Biochemist: This site on Cor, a phage exclusion lipoprotein from Erwinia rhapontici, mixes charged side chains, hydrophobic ones and exposed backbone. How does an antibody Fv satisfy all three?

The target: MEILRKSLLILVVVSSASCVTNTPPICHNTAHLSRGDYDIPIFDIRQGVNDKEYRSGSVFGYEWVKRGSFTYTGECDKLAYKVTQ

The starting Fv: VH: EVQLQESGPSLVKPSQTLSLTCSVTGDSVSSRLWSWIRKFPGNKLEYMGYILSRGNIFYHPSLKSRISITRDTSKNQYYLQLNSVTTEDTATYYCARSNLDYWGQGTSVTVSS VL: DIVLTQSPATLSVTPGDSVSLSCRASQSVSNNLHWYQQKSHESPRLLIKYATHLQSGIPSRFSGSGSGTDFTLSINSVETEDFGMYFCQQDDNEPYTFGGGTKLEIK

Co-folded model of the target and the binder:
Amino acid sequence: MEILRKSLLILVVVSSASCVTNTPPICHNTAHLSRGDYDIPIFDIRQGVNDKEYRSGSVFGYEWVKRGSFTYTGECDKLAYKVTQ
Amino acid sequence: EVQLQESGPSLVKPSQTLSLTCSVTGDSVSSRLWSWIRKFPGNKLEYMGYILSRGNIFYHPSLKSRISITRDTSKNQYYLQLNSVTTEDTATYYCARSNLDYWGQGTSVTVSS
Amino acid sequence: DIVLTQSPATLSVTPGDSVSLSCRASQSVSNNLHWYQQKSHESPRLLIKYATHLQSGIPSRFSGSGSGTDFTLSINSVETEDFGMYFCQQDDNEPYTFGGGTKLEIK
Repeated sequence: MEILRKSLLILVVVSSASCVTNTPPICHNTAHLSRGDYDIPIFDIRQGVNDKEYRSGSVFGYEWVKRGSFTYTGECDKLAYKVTQ
Repeated sequence: EVQLQESGPSLVKPSQTLSLTCSVTGDSVSSRLWSWIRKFPGNKLEYMGYILSRGNIFYHPSLKSRISITRDTSKNQYYLQLNSVTTEDTATYYCARSNLDYWGQGTSVTVSS
Repeated sequence: DIVLTQSPATLSVTPGDSVSLSCRASQSVSNNLHWYQQKSHESPRLLIKYATHLQSGIPSRFSGSGSGTDFTLSINSVETEDFGMYFCQQDDNEPYTFGGGTKLEIK
């Protein structure tokens, strides 16, 4: 029963995610991972309580990721500042 | 592979408008910041401005009254327009991707009577 | 505007020498300092990003160090293809600026 509910939740999340992924990225951040720097496509930007968050593709699986996970956010930060005003 | 190519006139008369095109392949002008840079005689480089994915712009303050950066996402191109040129605008003009990791070949522009 | 001062203006060396090129910023640029090489009749090529990070495809004889206001590009055992101009560039604050360059030439 519990395993079946977890499986259904996973299916619902996958369905929702696939519907949202048609838009192109709006900017890119750099993330430093085990083998070096990665160019991460960003699909949206939101202002969290204390930090910006980026809707991040590639290795981040289209999830909201806090600014501290990136080594470079300069391009995206320009966009978020100007778009929200 | 990302490639940028500048095109436009090599000679422009003083007081006219300089118009350049950057054609981009292997990446999208609607998904990144794109820049214009120029190199004067004597190896001085100047960052002229950029256009963001959503069309927001930034111009070097010294150029703000004369410069325009625009794009056409259907052609995957972006453009530089510099009005009222003088001989001091003689330079090699480059287009470049956001982190300046990819540059075009450069196009030499002479402003002369 | 943030002024980047590169020294020396010209550096004459023999292939095999190791060299260091300096870039000093008029105010802190944190690690937002990048190094480019430009050979005659070519476009600039990114060598080092964020002060210390070697760009993909650049030989390991190139390295960068520094933060804040004082930055160094080092070339271990200069090769004949390394001769040309070297520029530093900051993108910490607009307008973004370049250094005046260092010419690396054969002795």

Structural biologist: Every structure and outcome here comes from computation, with no assay behind it. Numbering is sequential along each chain; antibody residues carry VH or VL, and the rest are Cor's. Each mutant is made from the best design so far, the template.

Biochemist: VH Leu52 lies against Lys78 and Leu79, VL Tyr50 meets Tyr72, and VL His53 grazes Cor's His32. With only VH L52F + VL Y50V + VL H53Q changed, would binding stay the same?

Structural biologist: No, it is predicted to increase, making this the template. VH Phe52 additionally reaches Cys27 and Glu75, VL Val50 retains Tyr72, and VL Gln53 hydrogen-bonds to the Thr71 backbone. VL Asp91 gains a salt bridge to Lys78, while VL Lys49 loses one to Asp37 and VH Ser31 loses its bond to Pro25. Broader packing and the new polar pairings may outweigh the losses.

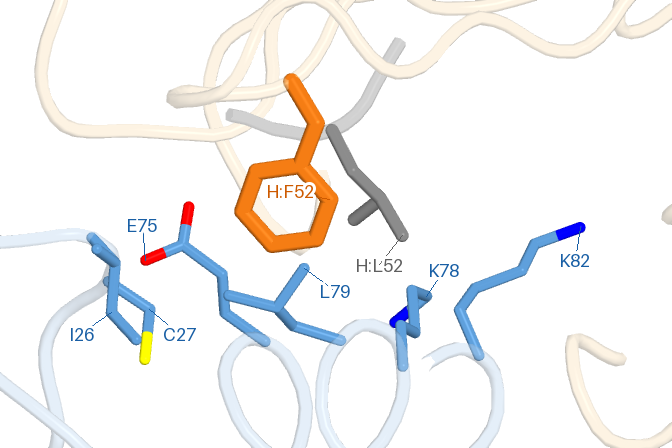
VH L52F, old side chain gray and new orange, with Cor's Cys27, Glu75, Lys78 and Leu79 in blue. Each close-up shows one of several predicted models, with close polar atoms joined by dashes; the text follows the consensus of the predictions, so the two can differ.

Biochemist: VH Arg32 touches His28 and Glu75 and pairs with Asp39, VH Ser98 hydrogen-bonds to Glu75, and VH Asn99 meets Tyr72. Should VH R32H + VH S98I + VH N99V bind worse than the template?

Structural biologist: Yes, far worse in the prediction, with no reliable pose. Histidine is shorter than arginine and mostly neutral, and isoleucine has no hydroxyl, so both acids may lose partners.

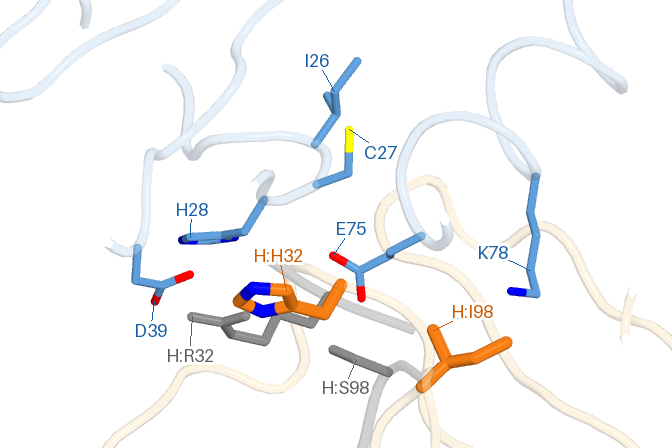
VH R32H + VH S98I overlaid on the template's pose, near His28, Asp39 and Glu75.

Biochemist: Beside that arginine, VH Leu33 holds Glu75 through packing and a backbone hydrogen bond, while VH Asn56 only brushes Leu79. Does VH R32Y + VH L33R + VH N56F bind more tightly or more loosely?

Structural biologist: Much more loosely, as modelled. The placement is uncertain, but losing the Asp39 salt bridge and putting a positive charge near Lys78 are plausible causes.

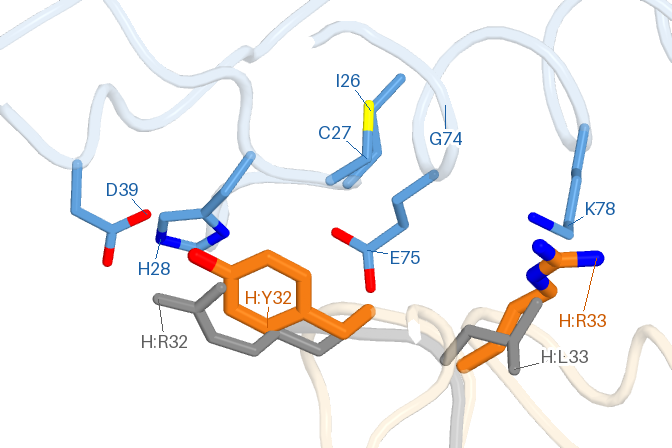
VH R32Y + VH L33R laid onto the template's pose, near Asp39, Glu75 and Lys78.

Biochemist: If VH R32P + VH L33D were the only difference, replacing those same partners of Asp39 and Glu75, would binding hold steady?

Structural biologist: No, predicted binding falls steeply, leaving no dependable pose. Proline may distort the loop, and aspartate may repel Glu75.

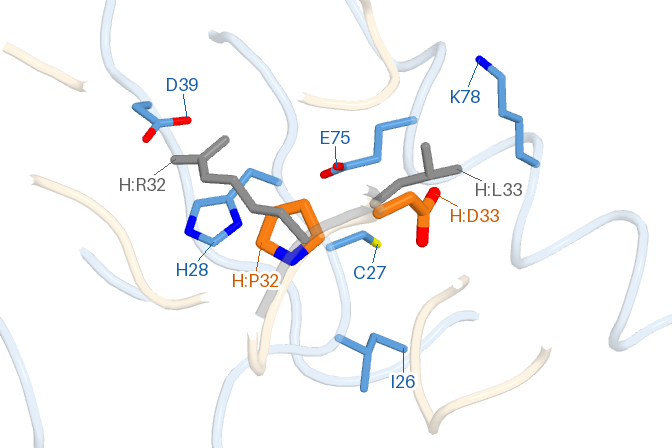
VH R32P + VH L33D superimposed on the template's pose, near His28, Asp39 and Glu75.

Biochemist: VH Asn99 and VL Val50 contact Tyr72, and VL Gln53 bonds to Thr71. Should we expect worse binding from VH N99T + VL V50Y + VL Q53H?

Structural biologist: Yes, it is computed to be worse, and its contacts are uncertain. Restoring both original VL residues may sacrifice the Thr71 bond, though the threonine could also contribute.

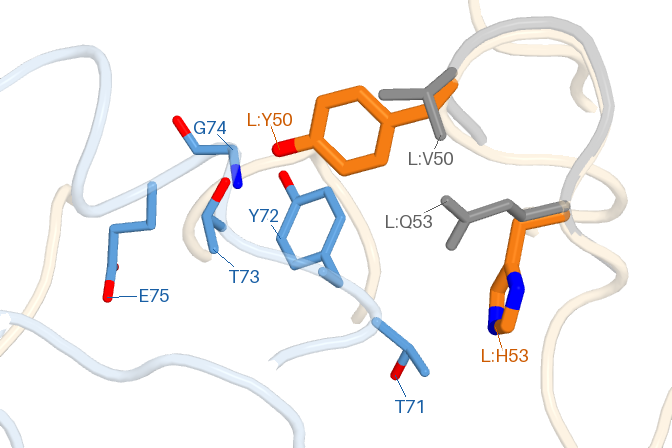
VL V50Y + VL Q53H overlaid on the template's pose, beside Thr71 and Tyr72.

Biochemist: VH N56F + VH N99I replaces the asparagines brushing Leu79 and touching Tyr72. Is binding tighter or looser?

Structural biologist: Far tighter by prediction, so this becomes the template. VH Phe56 covers Leu79, Lys82 and Val83, VH Ile99 stays against Tyr72, and VH Ser31 regains its Pro25 bond. Burying hydrophobic surface probably helps, though I cannot divide the credit. The earlier mutant containing VH N56F presumably suffers from its other replacements.

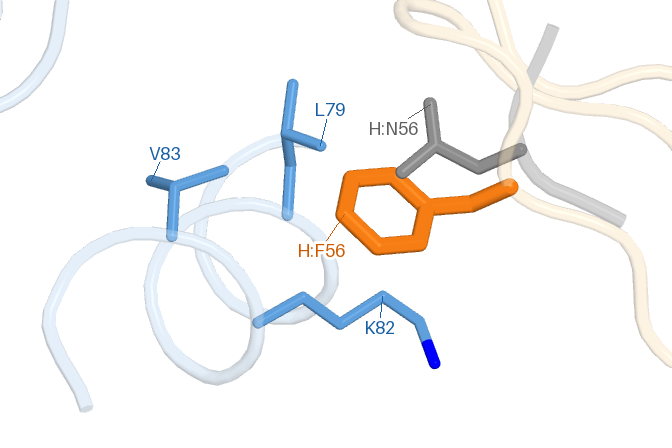
VH N56F with Leu79, Lys82 and Val83.

Biochemist: VH Arg54 now rests on Ile26 and forms a salt bridge with Asp44. Would VH R54L alone leave binding unchanged?

Structural biologist: No, modelled binding increases, and we carry this forward as the template. VH Leu54 spans Ile26 and Leu79, suggesting that nonpolar packing is worth more here than the salt bridge.

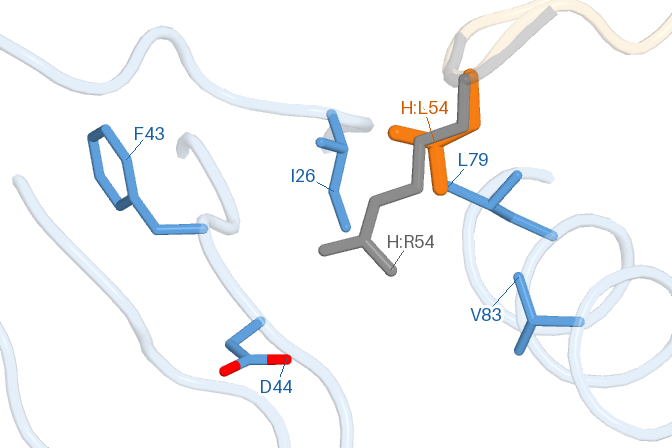
VH R54L with Ile26, Asp44 and Leu79.

Biochemist: VH Leu33 still sits against Glu75. Should VH L33K bind worse than this template?

Structural biologist: Yes, the prediction is far worse, without a trustworthy pose. Lysine might seem a natural partner for Glu75, but Lys78 is also close, and burying a charge may cost more than it returns.

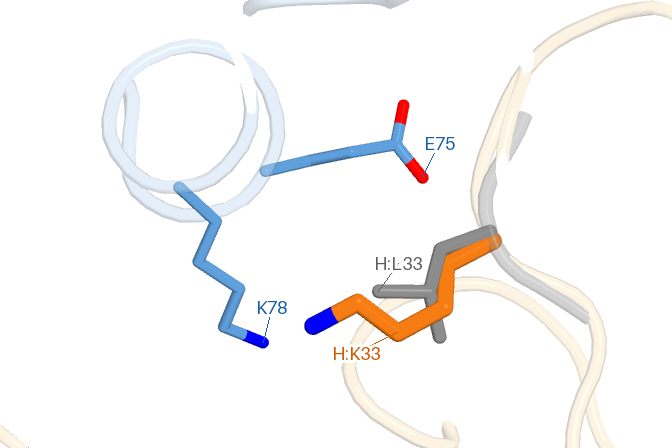
VH L33K laid onto the template's pose, beside Glu75 and Lys78.

Biochemist: VH Arg32 engages His28 and Asp39, VH Leu54 touches Ile26 and Leu79, and VL Asp91 pairs with Lys78. Does VH R32L + VH L54V + VL D91Y tighten or loosen binding?

Structural biologist: It is expected to loosen it greatly. No clear pose emerges, but removing the charges behind both salt bridges is a likely cause.

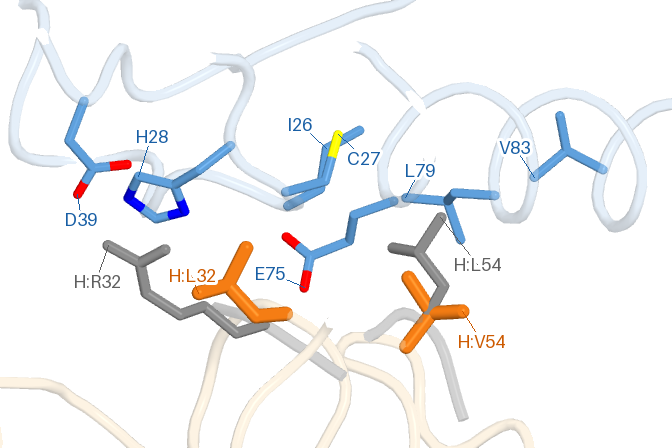
VH R32L + VH L54V superimposed on the template's pose, near Ile26, His28, Asp39 and Leu79.

Biochemist: VH Ser53 bonds to the Ile26 backbone, VH Ser98 to Glu75, and VH Arg32 to His28 and Asp39. Would binding be the same with VH R32K + VH S53V + VH S98Y?

Structural biologist: No, computed binding drops sharply, and the arrangement is unresolved. Lysine keeps the charge without arginine's hydrogen-bonding geometry, and larger residues may crowd the serine positions.

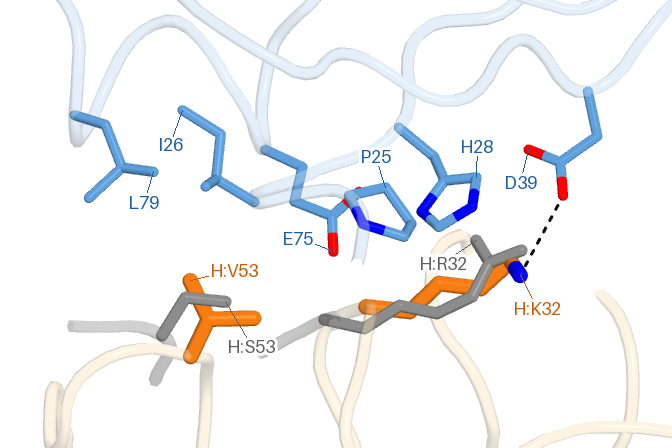
VH R32K + VH S53V with Ile26, His28 and Asp39.

Biochemist: VH Ser30 hardly reaches Pro25, while VL Asp91 pairs with Lys78. Should VH S30R + VL D91P bind worse?

Structural biologist: Yes, much worse, as predicted. VH Arg30 meets Pro24, but VL Pro91 scarcely contacts Lys78, VH Ser31 loses its hydrogen bonds, and VH Leu54 leaves Leu79. The missing salt bridge and a disturbed VH loop could both matter.

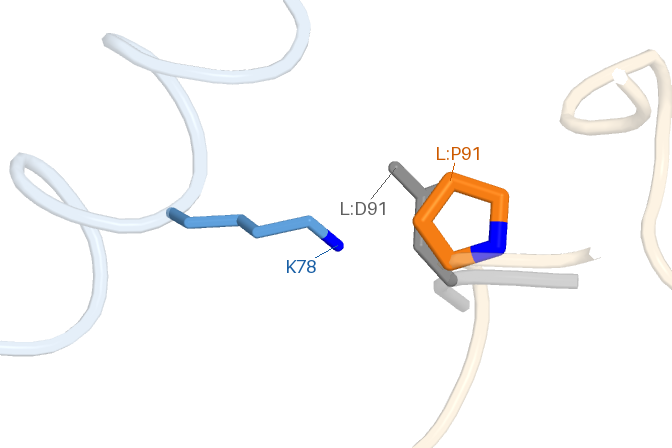
VL D91P beside Lys78.

Biochemist: VH Phe56 covers Leu79, Lys82 and Val83, and VH Ser98 bonds to Glu75. Is VH F56Y + VH S98T a tighter or looser binder?

Structural biologist: Looser, by prediction. Both positions keep those contacts, and VH Thr98 adds Tyr72, which VL Lys49 stops touching. The contacts do not really explain the decline.

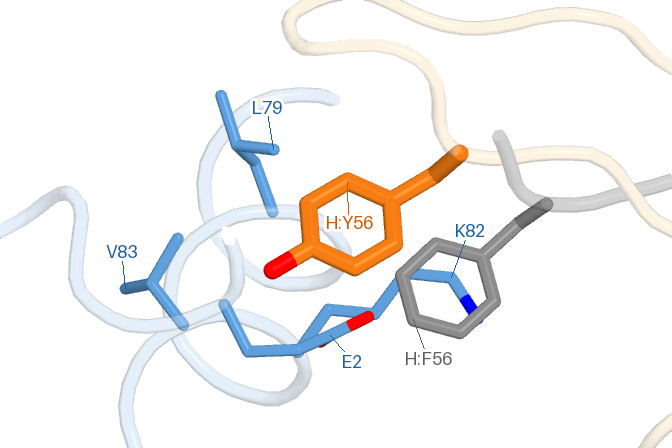
VH F56Y with Leu79, Lys82 and Val83.

Biochemist: VH Leu33 meets Glu75, and VH Phe52 lies across Glu75, Lys78 and Leu79. Would VH L33M + VH F52K leave binding as it is?

Structural biologist: No, a large decrease is predicted, with no convincing pose. Lysine in place of the ring probably sacrifices packing and repels Lys78; methionine's share is unknown.

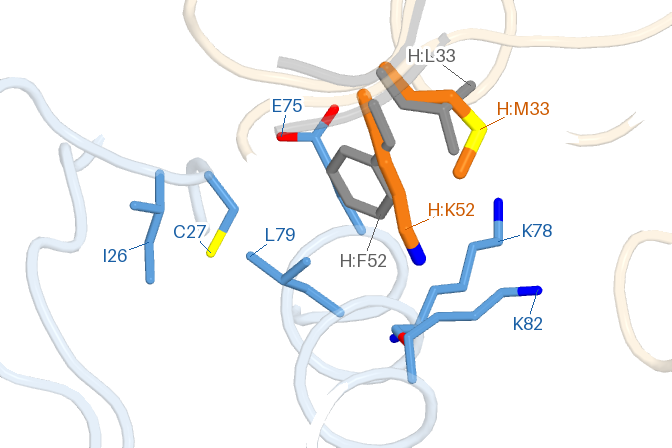
VH L33M + VH F52K overlaid on the template's pose, near Glu75, Lys78 and Leu79.

Biochemist: VH Ser31 and VH Ser53 hydrogen-bond to the backbone at Pro25 and Ile26, respectively. Should VH S31A + VH S53M bind worse than the template?

Structural biologist: Yes, far worse as modelled, and it cannot be placed reliably. Both hydroxyls disappear, presumably taking those bonds with them.

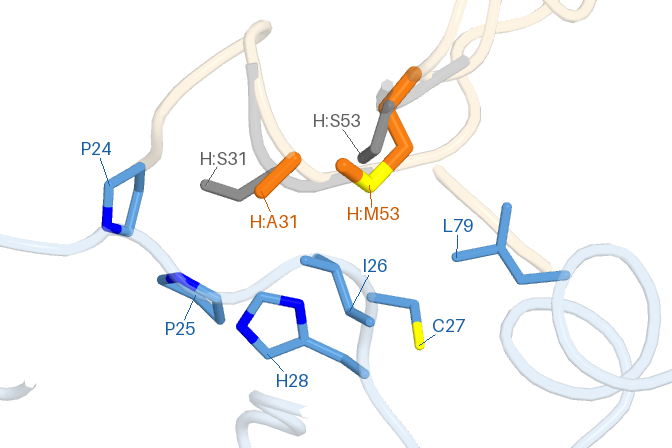
VH S31A + VH S53M with Pro25, Ile26 and His28.

Biochemist: VH S53T + VL Q53H changes the residues bonded to the Ile26 and Thr71 backbones. Does it bind more tightly or more loosely?

Structural biologist: More loosely in the prediction. VH Thr53 keeps its bond, whereas VL His53 touches Thr71 without one, and VH Phe52 trades Lys78 for Cys27. The lost bond may be responsible, which would fit the other mutant restoring this histidine.

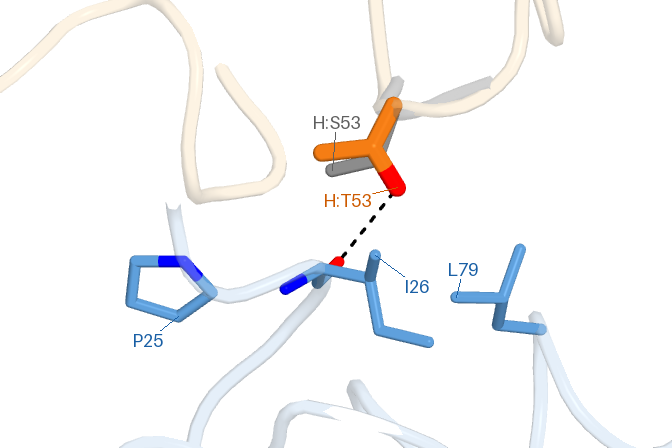
VH S53T with Pro25, Ile26 and Leu79.

Biochemist: Which design is best overall?

Structural biologist: The one carrying VH L52F + VH R54L + VH N56F + VH N99I + VL Y50V + VL H53Q, predicted to bind far better than the start, with a confidently modelled interface.

Its sequence: VH: EVQLQESGPSLVKPSQTLSLTCSVTGDSVSSRLWSWIRKFPGNKLEYMGYIFSLGFIFYHPSLKSRISITRDTSKNQYYLQLNSVTTEDTATYYCARSILDYWGQGTSVTVSS VL: DIVLTQSPATLSVTPGDSVSLSCRASQSVSNNLHWYQQKSHESPRLLIKVATQLQSGIPSRFSGSGSGTDFTLSINSVETEDFGMYFCQQDDNEPYTFGGGTKLEIK

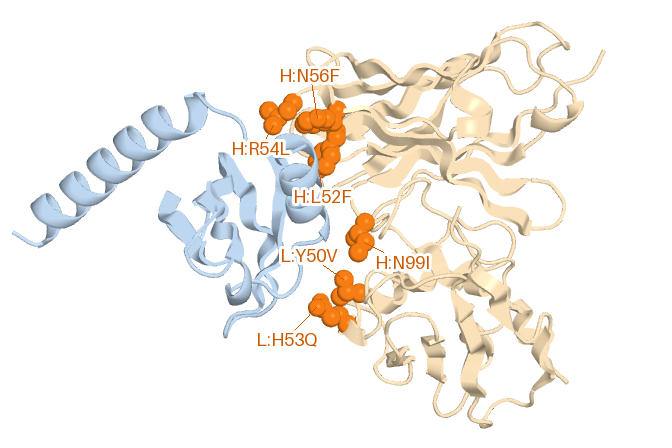
The whole complex, with Cor pale blue, the Fv pale orange and the replaced side chains as orange spheres.

Biochemist: What does Cor want from a binder?

Structural biologist: The predictions favor hydrophobic side chains around Leu79: VH Phe52, VH Leu54 and VH Phe56, together reaching from Ile26 to Val83. VH Ile99 and VL Val50 cover Tyr72. Among these replacements, only the leucine's benefit is isolated.

They also favor matched polar partners: VH Arg32 for His28 and Asp39, VL Asp91 for Lys78, small hydroxyls at VH Ser31 and VH Ser53 for exposed backbone, VH Ser98 for Glu75, and the VL Gln53 amide for Thr71.

They disfavor charge in place of VH Leu33 or VH Phe52, bulk at those serines, and giving up the Asp39 or Lys78 salt bridges. Except for VH L33K, those warnings rest on combined replacements.